Biochemist: One arginine on the target meets a histidine, a glutamate and an isoleucine of the starting binder. What are these proteins?

The target is sulfopyruvate decarboxylase from the Terrabacteria group: MTVTEHEQSQPTAELPPYAVAFVDALRQANVTLVGTLPESLLKSVYVGIDRAEDIRLVRVSNEADLPGLVAGAYLGGKRALMITENSGLRQACEPIARLAFAHHVPLVMVVSYRGDFGEPNWWGHNHSQVMGPLLDALRIPYRIVDRIDQLASSVEKAFLHADASQWPVCLVMTGECIEGGVA

The starting design is a helical minibinder of 71 residues: GGDDDAEEAEFQRNLAEARRALRRVKRVHGGKEPQTIRIILRIAFGHFWMNLPSEEEAKRQAQALLEEILS

Predicted complex (target, then binder):
């Protein structure tokens, strides 16, 4: 029993399994910078990244700032990715398109999946309805991540795929993954 | 020492590549367009923040690089 165990339960309440697994996946892939415009679906992930001293979390006020930020880390020889709600792809699409079509930058993106089948909030439905067609129009390959045990391999494969193609890739993190995965 | 020299050399190589990339961005898209300026600044910041221990220094260096690219 160490003295630190008697430290009041610190503001670091225990993170849910999906957030722990996500931070572990980032570390396994040697991701050192994450850019985000925080949103409620992945709140615990951002808390986990904030606690990780080896990962820099950069919060932006507009998703259009994320593609350049991540591209800059890439040019600096480091792995970085951006995280936003799937609606943020619409806001970021202009700089994504410029970096992809004109400069072939291997952007790695993770989106939370607002508006999945069964979404009770009508305003969220368009987020999922637009996401796939938008990614297709931008020629961005994407993969659905709906289980916690997929996170580590999906993140590593996303970087390998982006680097090999010199092109953006996107991971879509579903409610099933967030709610504790499959079981 | 040797490790510090190697890291500095790698940083300078990456910075030279970043300058070339940013000059290409300016040339292709124009240096006066707000979206181009936004992209250049964020690329510069991401580059410096990953390689410097201080966010304030990264912001300062990114602004200086932006001004260099746009001049």
């Amino acid at each position: 029993m160490t003295v630190t165990e008697h430290e009041q339960s610190q503001p670091t309440a225990e993170l849910p399994p999906y957030a722990v697994a996500f931070v572990d996946a980032l570390r396994q892939a040697n991701v050192t910078l994450v850019g985000t415009l925080p949103e409620s679906l992945l709140k615990s992930v951002y808390v986990g990244i904030d606690r990780a001293e080896d990962i820099r979390l950069v919060r932006v006020s507009n998703e259009a700032d994320l593609p350049g930020l991540v591209a800059g880390a890439y040019l600096g020889g480091k792995r970085a990715l951006m995280i936003t709600e799937n609606s943020g792809l619409r806001q970021a699409c202009e700089p994504i398109a410029r970096l992809a079509f004109a400069h072939h930058v291997p952007l790695v993106m993770v989106v939370s999946y607002r508006g999945d089948f069964g979404e009770p909030n009508w305003w969220g439905h368009n987020h999922s309805q637009v996401m796939g067609p938008l990614l297709d129009a931008l020629r961005i390959p994407y993969r659905i991540v709906d289980r916690i045990d997929q996170l580590a391999s999906s993140v590593e494969k996303a970087f390998l795929h982006a680097d090999a193609s010199q092109w953006p890739v996107c991971l879509v993190m579903t409610g099933e993954c967030i709610e504790g995965g499959v079981a | 020492g040797g490790d510090d020299d190697a890291e500095e050399a790698e940083f300078q190589r990456n910075l030279a590549e970043a300058r070339r990339a940013l000059r290409r961005v300016k040339r292709v898209h124009g240096g006066k367009e707000p979206q181009t300026i936004r992209i250049i600044l964020r690329i510069a910041f991401g580059h410096f923040w990953m390689n410097l221990p201080s966010e304030e220094e990264a912001k300062r260096q990114a602004q200086a690089l932006l001004e260099e690219i746009l001049s």

Structural biologist: That is the target's Arg98, on a largely helical surface facing the binder's first two helices. All structures and binding effects here come from computation, not experiment.

Biochemist: The first trial makes N14L and I43H in the binder. What happens?

Structural biologist: Asn14, in the first helix, hydrogen-bonds to the target's Gly76 backbone, and Ile43, in the second, rests on its Gly68 and Gly72. Predicted binding is far weaker, and no reliable pose emerges. Histidine may fit poorly against those glycines, but either replacement could be responsible.

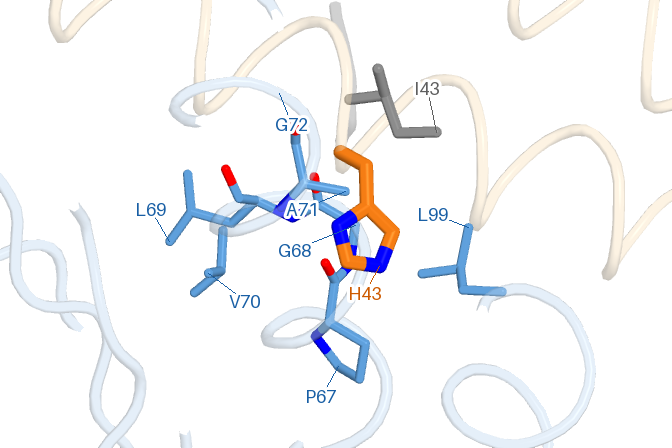
I43H overlaid on the earlier pose near Gly68 and Gly72, with the old side chain gray, the new one orange and target residues blue. In every panel, a dashed line is a polar contact in that particular model; a bond that most other predictions lack is treated as absent in the text.

Biochemist: And I43Y with L52D?

Structural biologist: Ile43 covers those glycines, while the backbone of loop residue Leu52 bonds to the target's Arg56. Predicted affinity is much lower, with no convincing placement. Tyrosine may be too bulky, though the added charge could also matter.

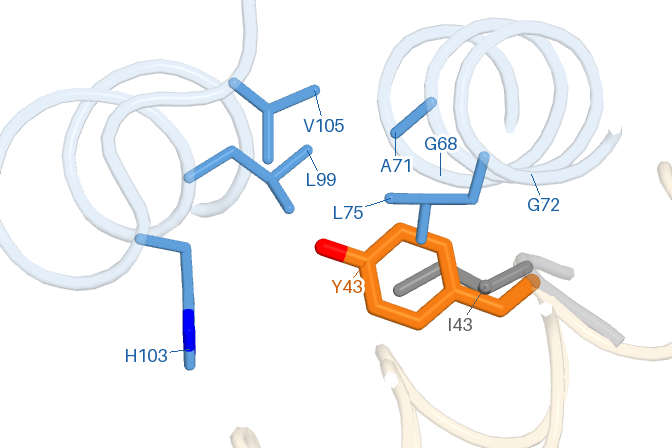
I43Y beside the target's Gly68, Gly72 and Leu75.

Biochemist: What about M50D alone?

Structural biologist: Met50, late in the second helix, touches the target's Thr32, Leu33, Ala73 and Lys78. The replacement is predicted to be very damaging. The binder finds no dependable pose, probably because a carboxylate is costly to bury on this largely nonpolar patch.

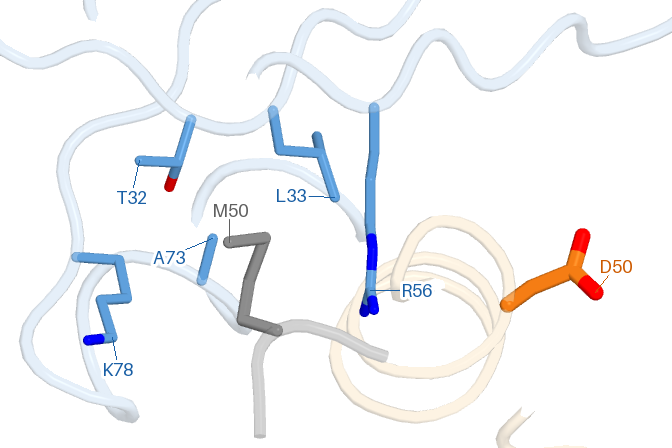
M50D overlaid on the earlier pose, near the target's Leu33, Ala73 and Lys78.

Biochemist: How do N14T, H29Y and I39L fare?

Structural biologist: Asn14 bonds to the target's Gly76, His29 bonds to its Arg98 and His103, and Ile39 touches its Pro95 and Arg98. The set is predicted to be tolerated. Thr14 still touches Gly76, Tyr29 meets Arg98 and Ala102, and Leu39 meets Arg98 and Leu99. Packing may offset the lost hydrogen bonds.

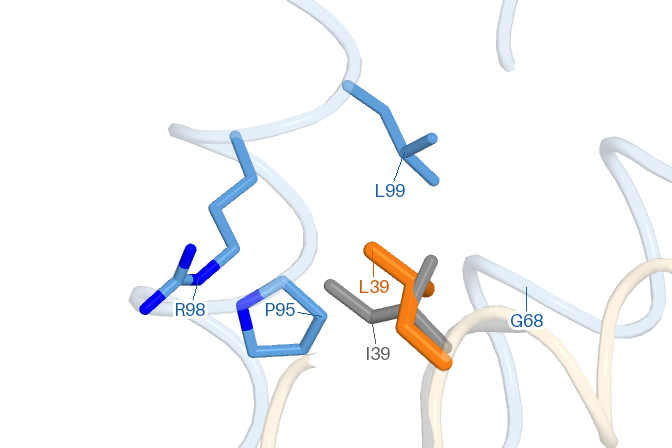
I39L among the target's Pro95, Arg98 and Leu99.

Biochemist: What does A21F do?

Structural biologist: Ala21, in the first helix, touches only the target's Leu75. There is a large predicted gain, making this the best design so far. Phe21 reaches Leu75, His103 and Val105, so the ring likely fills a hydrophobic space that alanine leaves open.

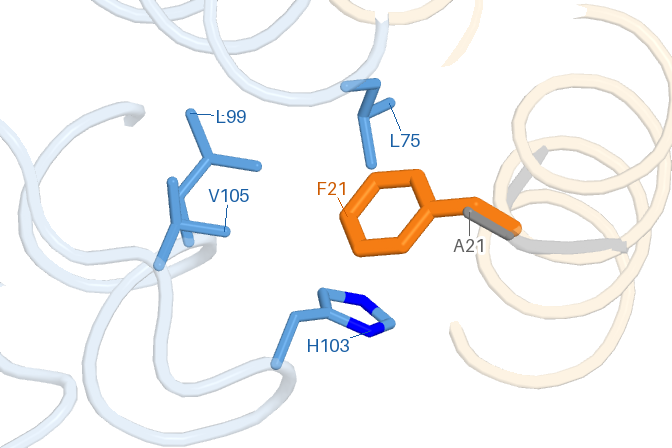
A21F with the target's Leu75, Leu99, His103 and Val105.

Biochemist: With Phe21 kept, what about N14L and R24L?

Structural biologist: Asn14 bonds to the target's Gly76, and Arg24 only grazes its His103. Predicted affinity is essentially unchanged. The leucines lie against those same partners, suggesting that the Asn14 hydrogen bond is dispensable and that I43H is the likelier cause of the first trial's result.

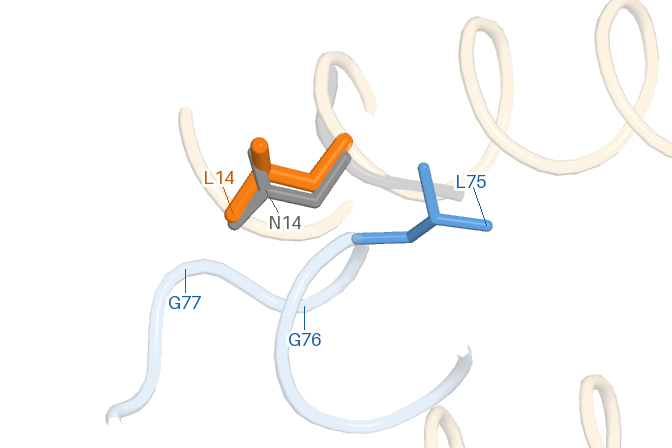
N14L beside the target's Leu75, Gly76 and Gly77.

Biochemist: And R38H, I43K and G46S, all in the second helix?

Structural biologist: Arg38 forms a salt bridge with the target's Asp65, Ile43 covers its glycines, and Gly46 skims its Leu69, Gly72 and Ala73. The predicted loss is large, and no trustworthy pose remains. A buried lysine or crowding at position 46 could explain it, but neither is isolated.

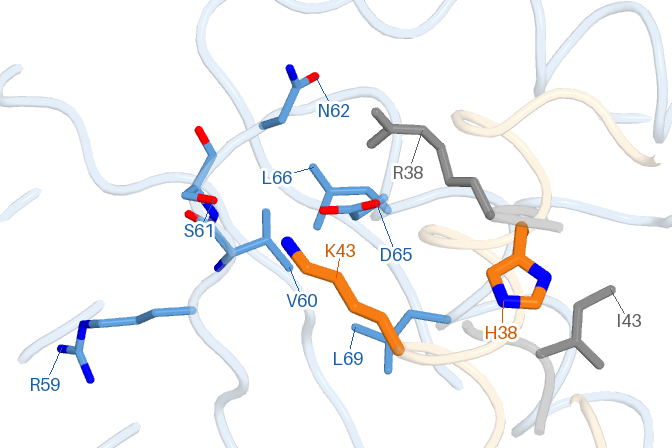
I43K and R38H overlaid on the earlier pose, with the target's Asn62, Asp65 and Leu69.

Biochemist: What comes of E33W, I43T and H47Y?

Structural biologist: Glu33, in a loop, pairs with the target's Arg98, Ile43 touches its Gly68 and Gly72, and His47 also touches Gly72. Predicted binding stays about level. Trp33 lies against Glu94 and Arg98, Thr43 bonds to the Gly68 backbone, and Tyr47 extends to Leu75 and Gly76, while Asn14 loses Gly76. Position 43 seems to accept a small polar group.

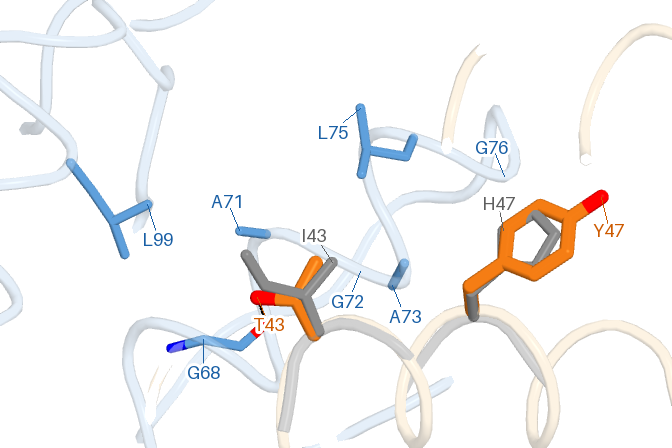
I43T and H47Y along the target's Gly68, Gly72, Leu75 and Gly76.

Biochemist: How about R42Y, G46D and W49L?

Structural biologist: Arg42 forms a salt bridge with the target's Asp65, Gly46 skims its helix, and Trp49 holds its Arg56 through packing and a backbone bond. The combination is predicted to be very harmful. Tyr42 hydrogen-bonds to Asp65, Leu49 adds Val58, and Asp46 presses on Leu69, Gly72 and Ala73. Burying that aspartate may cost more than the new contacts repay.

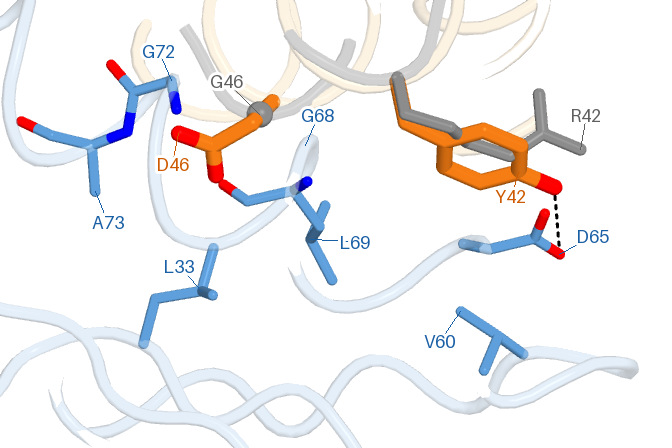
R42Y and G46D facing the target's Asp65, Leu69, Gly72 and Ala73.

Biochemist: And R42S with W49A?

Structural biologist: Again Arg42 starts on the target's Asp65 and Trp49 on its Arg56. Predicted affinity is higher, and both replacements carry forward. Ser42 touches Asp65 and Gly68 without the salt bridge, Ala49 keeps the backbone bond, and the binder's Pro53 gains one to Arg56. Smaller side chains may let the helix seat better.

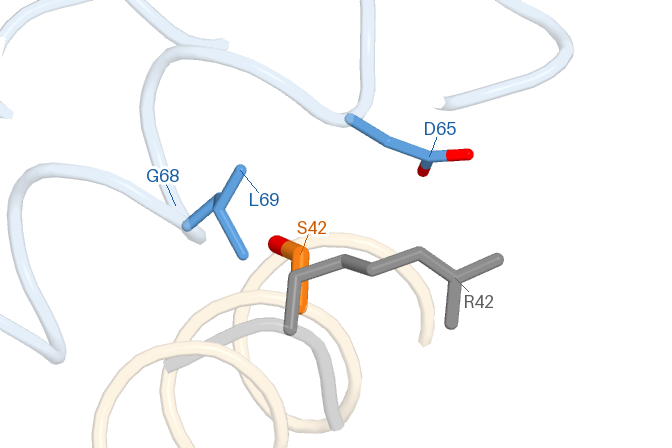
R42S near the target's Asp65, Gly68 and Leu69.

Biochemist: What does Q35N change?

Structural biologist: Gln35, early in the second helix, touches the target's Glu94. The replacement is predicted to be harmless. Asn35 keeps that contact, so the shorter amide apparently serves equally well.

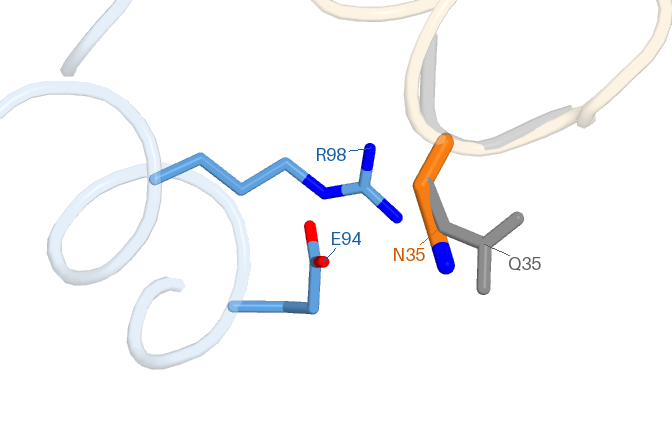
Q35N beside the target's Glu94 and Arg98.

Biochemist: What about E17K, I39L and M50A?

Structural biologist: Glu17 has no lasting target contact, Ile39 touches the target's Pro95 and Arg98, and Met50 its Leu33, Ala73 and Lys78. Predicted binding is stronger, and this becomes the best design so far. Lys17 also lacks a steady partner, Leu39 meets Arg98 and Leu99, and Ala50 keeps Ala73 and Lys78. The binder's Ala18 and Phe21 gain Leu75 and Leu99, respectively, suggesting snugger packing, though no single replacement can take the credit.

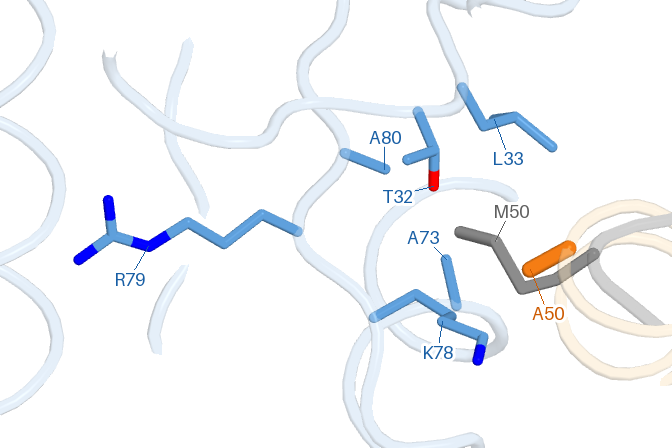
M50A near the target's Leu33, Ala73 and Lys78.

Biochemist: How do H29W and G46R do?

Structural biologist: His29 touches the target's Arg98 and bonds to its His103, while Gly46 lies lightly against its helix. Predicted affinity is far lower. The binder shifts, with Trp29 still on His103 and Arg46 finding no stable partner. Every replacement of Gly46 accompanies a large predicted loss, which suggests a lack of room, although none comes alone.

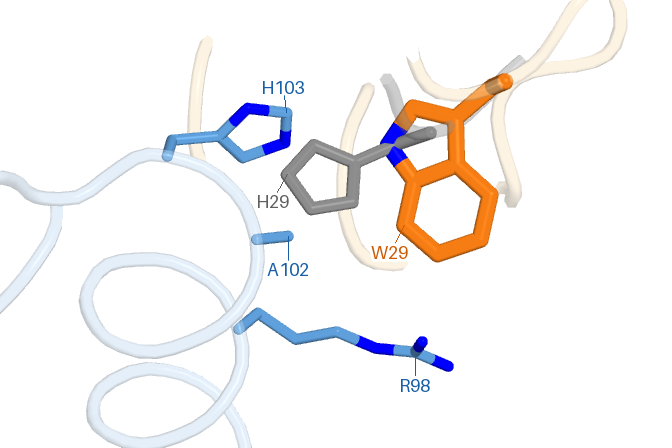
H29W with the old binder overlaid on the new pose, near the target's Arg98, Ala102 and His103.

Biochemist: And S42L with I43S?

Structural biologist: Ser42 touches the target's Asp65 and Gly68, and Ile43 also touches Gly68. The pair is predicted to be tolerated. Leu42 keeps the same partners and Ser43 bonds to the Gly68 backbone, again suggesting that size matters more than polarity at position 43.

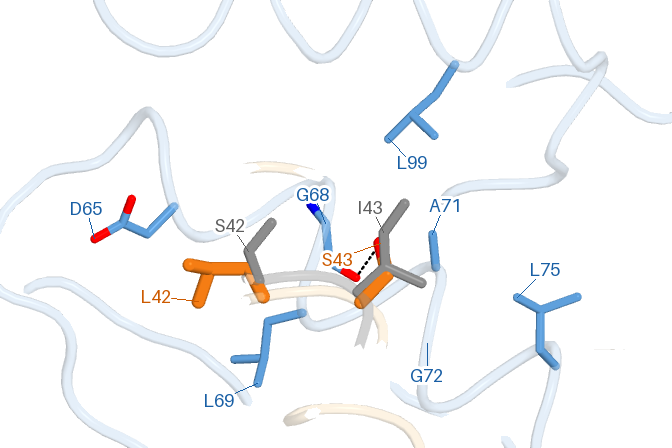
I43S and S42L by the target's Asp65, Gly68 and Gly72.

Biochemist: What follows from Q35N and H47F?

Structural biologist: Gln35 rests on the target's Glu94 and His47 on its Gly72. There is no clear predicted gain or loss. Asn35 keeps Glu94, and Phe47 adds Leu75 and Gly76. The contacts don't explain why that wider reach brings nothing.

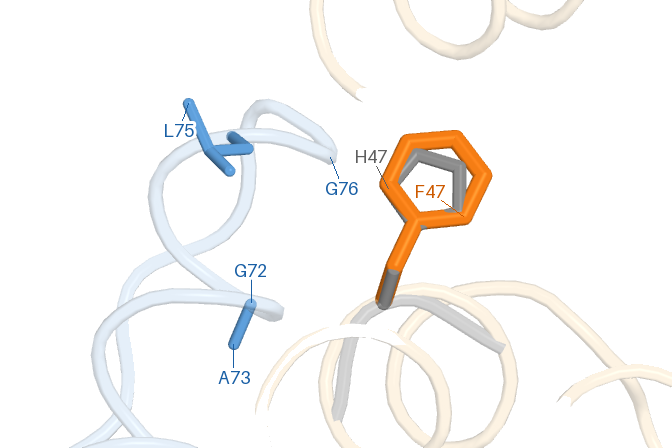
H47F over the target's Gly72, Leu75 and Gly76.

Biochemist: What about R38Y and E55V?

Structural biologist: Arg38 touches the target's Asn62 and Ala64 and pairs with its Asp65. Glu55, in the third helix, brushes the target strand from Arg56 to Val58. Predicted affinity hardly moves. Tyr38 has no steady contact, while Val55 meets the target's Glu5 and Arg56, so the salt bridge may be dispensable or compensated.

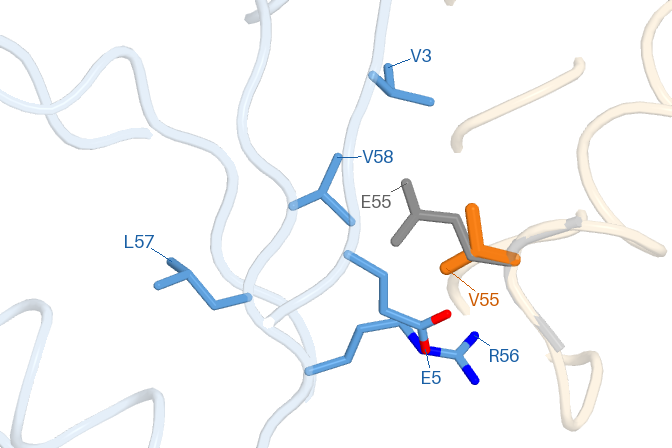
E55V near the target's Glu5, Arg56 and Val58.

Biochemist: And F45N with N51V?

Structural biologist: Phe45 lies on the target's Val58 and Leu69, and Asn51 bonds to its Gly76 backbone and touches Lys78. Together they are predicted to be harmless. Asn45 only grazes Leu69, and Val51 touches Gly76 and Lys78. New hydrogen bonds from the binder's His29 and His47 may make up the difference.

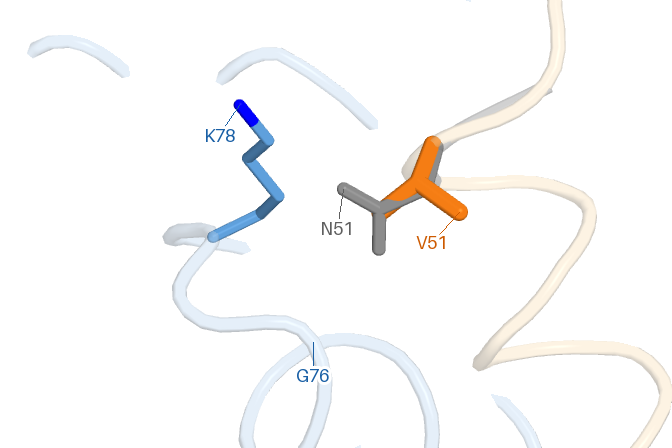
N51V beside the target's Gly76 and Lys78.

Biochemist: What does F45R do alone?

Structural biologist: Phe45 again starts on the target's Val58 and Leu69. Predicted binding is about the same. Arg45 keeps Leu69, perhaps through its aliphatic stem, so the ring appears unnecessary.

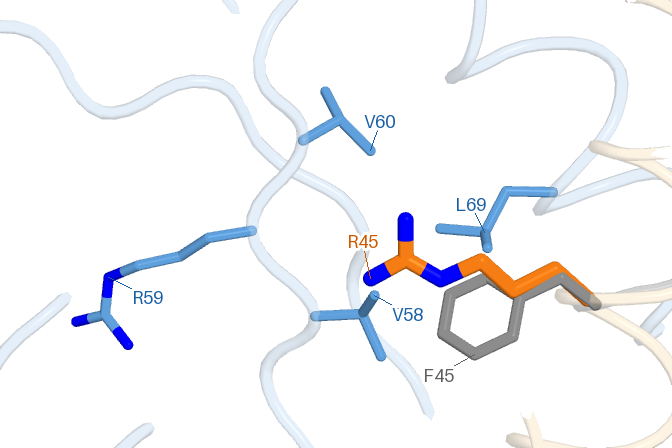
F45R near the target's Val58 and Leu69.

Biochemist: Which design is best overall?

Structural biologist: It carries E17K, A21F, I39L, R42S, W49A and M50A, with a confidently modelled interface and far stronger predicted binding than the start.

Its sequence is: GGDDDAEEAEFQRNLAKARRFLRRVKRVHGGKEPQTIRLILSIAFGHFAANLPSEEEAKRQAQALLEEILS

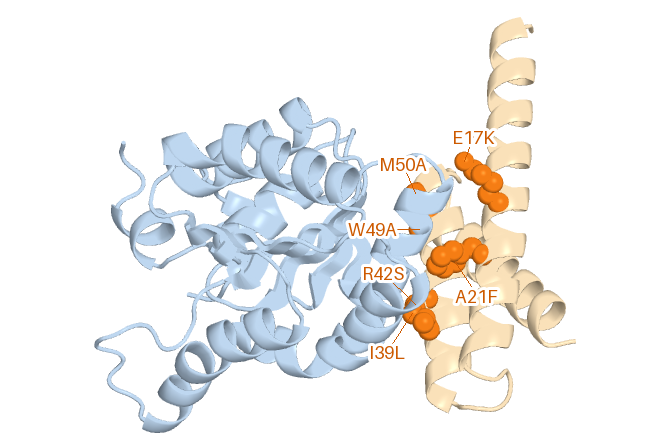
The final complex, with the target pale blue, the binder pale orange and side chains that differ from the start as orange spheres.

Biochemist: So what does this target want from a binder?

Structural biologist: The predictions most clearly favor a large hydrophobic side chain, phenylalanine, at binder position 21, against the target's Leu75, Leu99, His103 and Val105. In combinations, they also favor Leu39 against the target's Arg98 and Leu99, and small residues at 42, 49 and 50, though leucine is tolerated at 42. The binder's backbone at 49, 52 and 53 holds the target's Arg56, while His29, Glu33 and Thr36 surround its Arg98. Individual salt bridges appear replaceable, and positions 14, 35, 45 and 47 accept alternatives.

Over the target's Gly68 and Gly72, the predictions favor keeping glycine at binder position 46 and isoleucine or something smaller at 43. They argue against aspartate at 50 and, with less certainty because those replacements come in groups, against rings or lysine at 43 and any side chain at 46.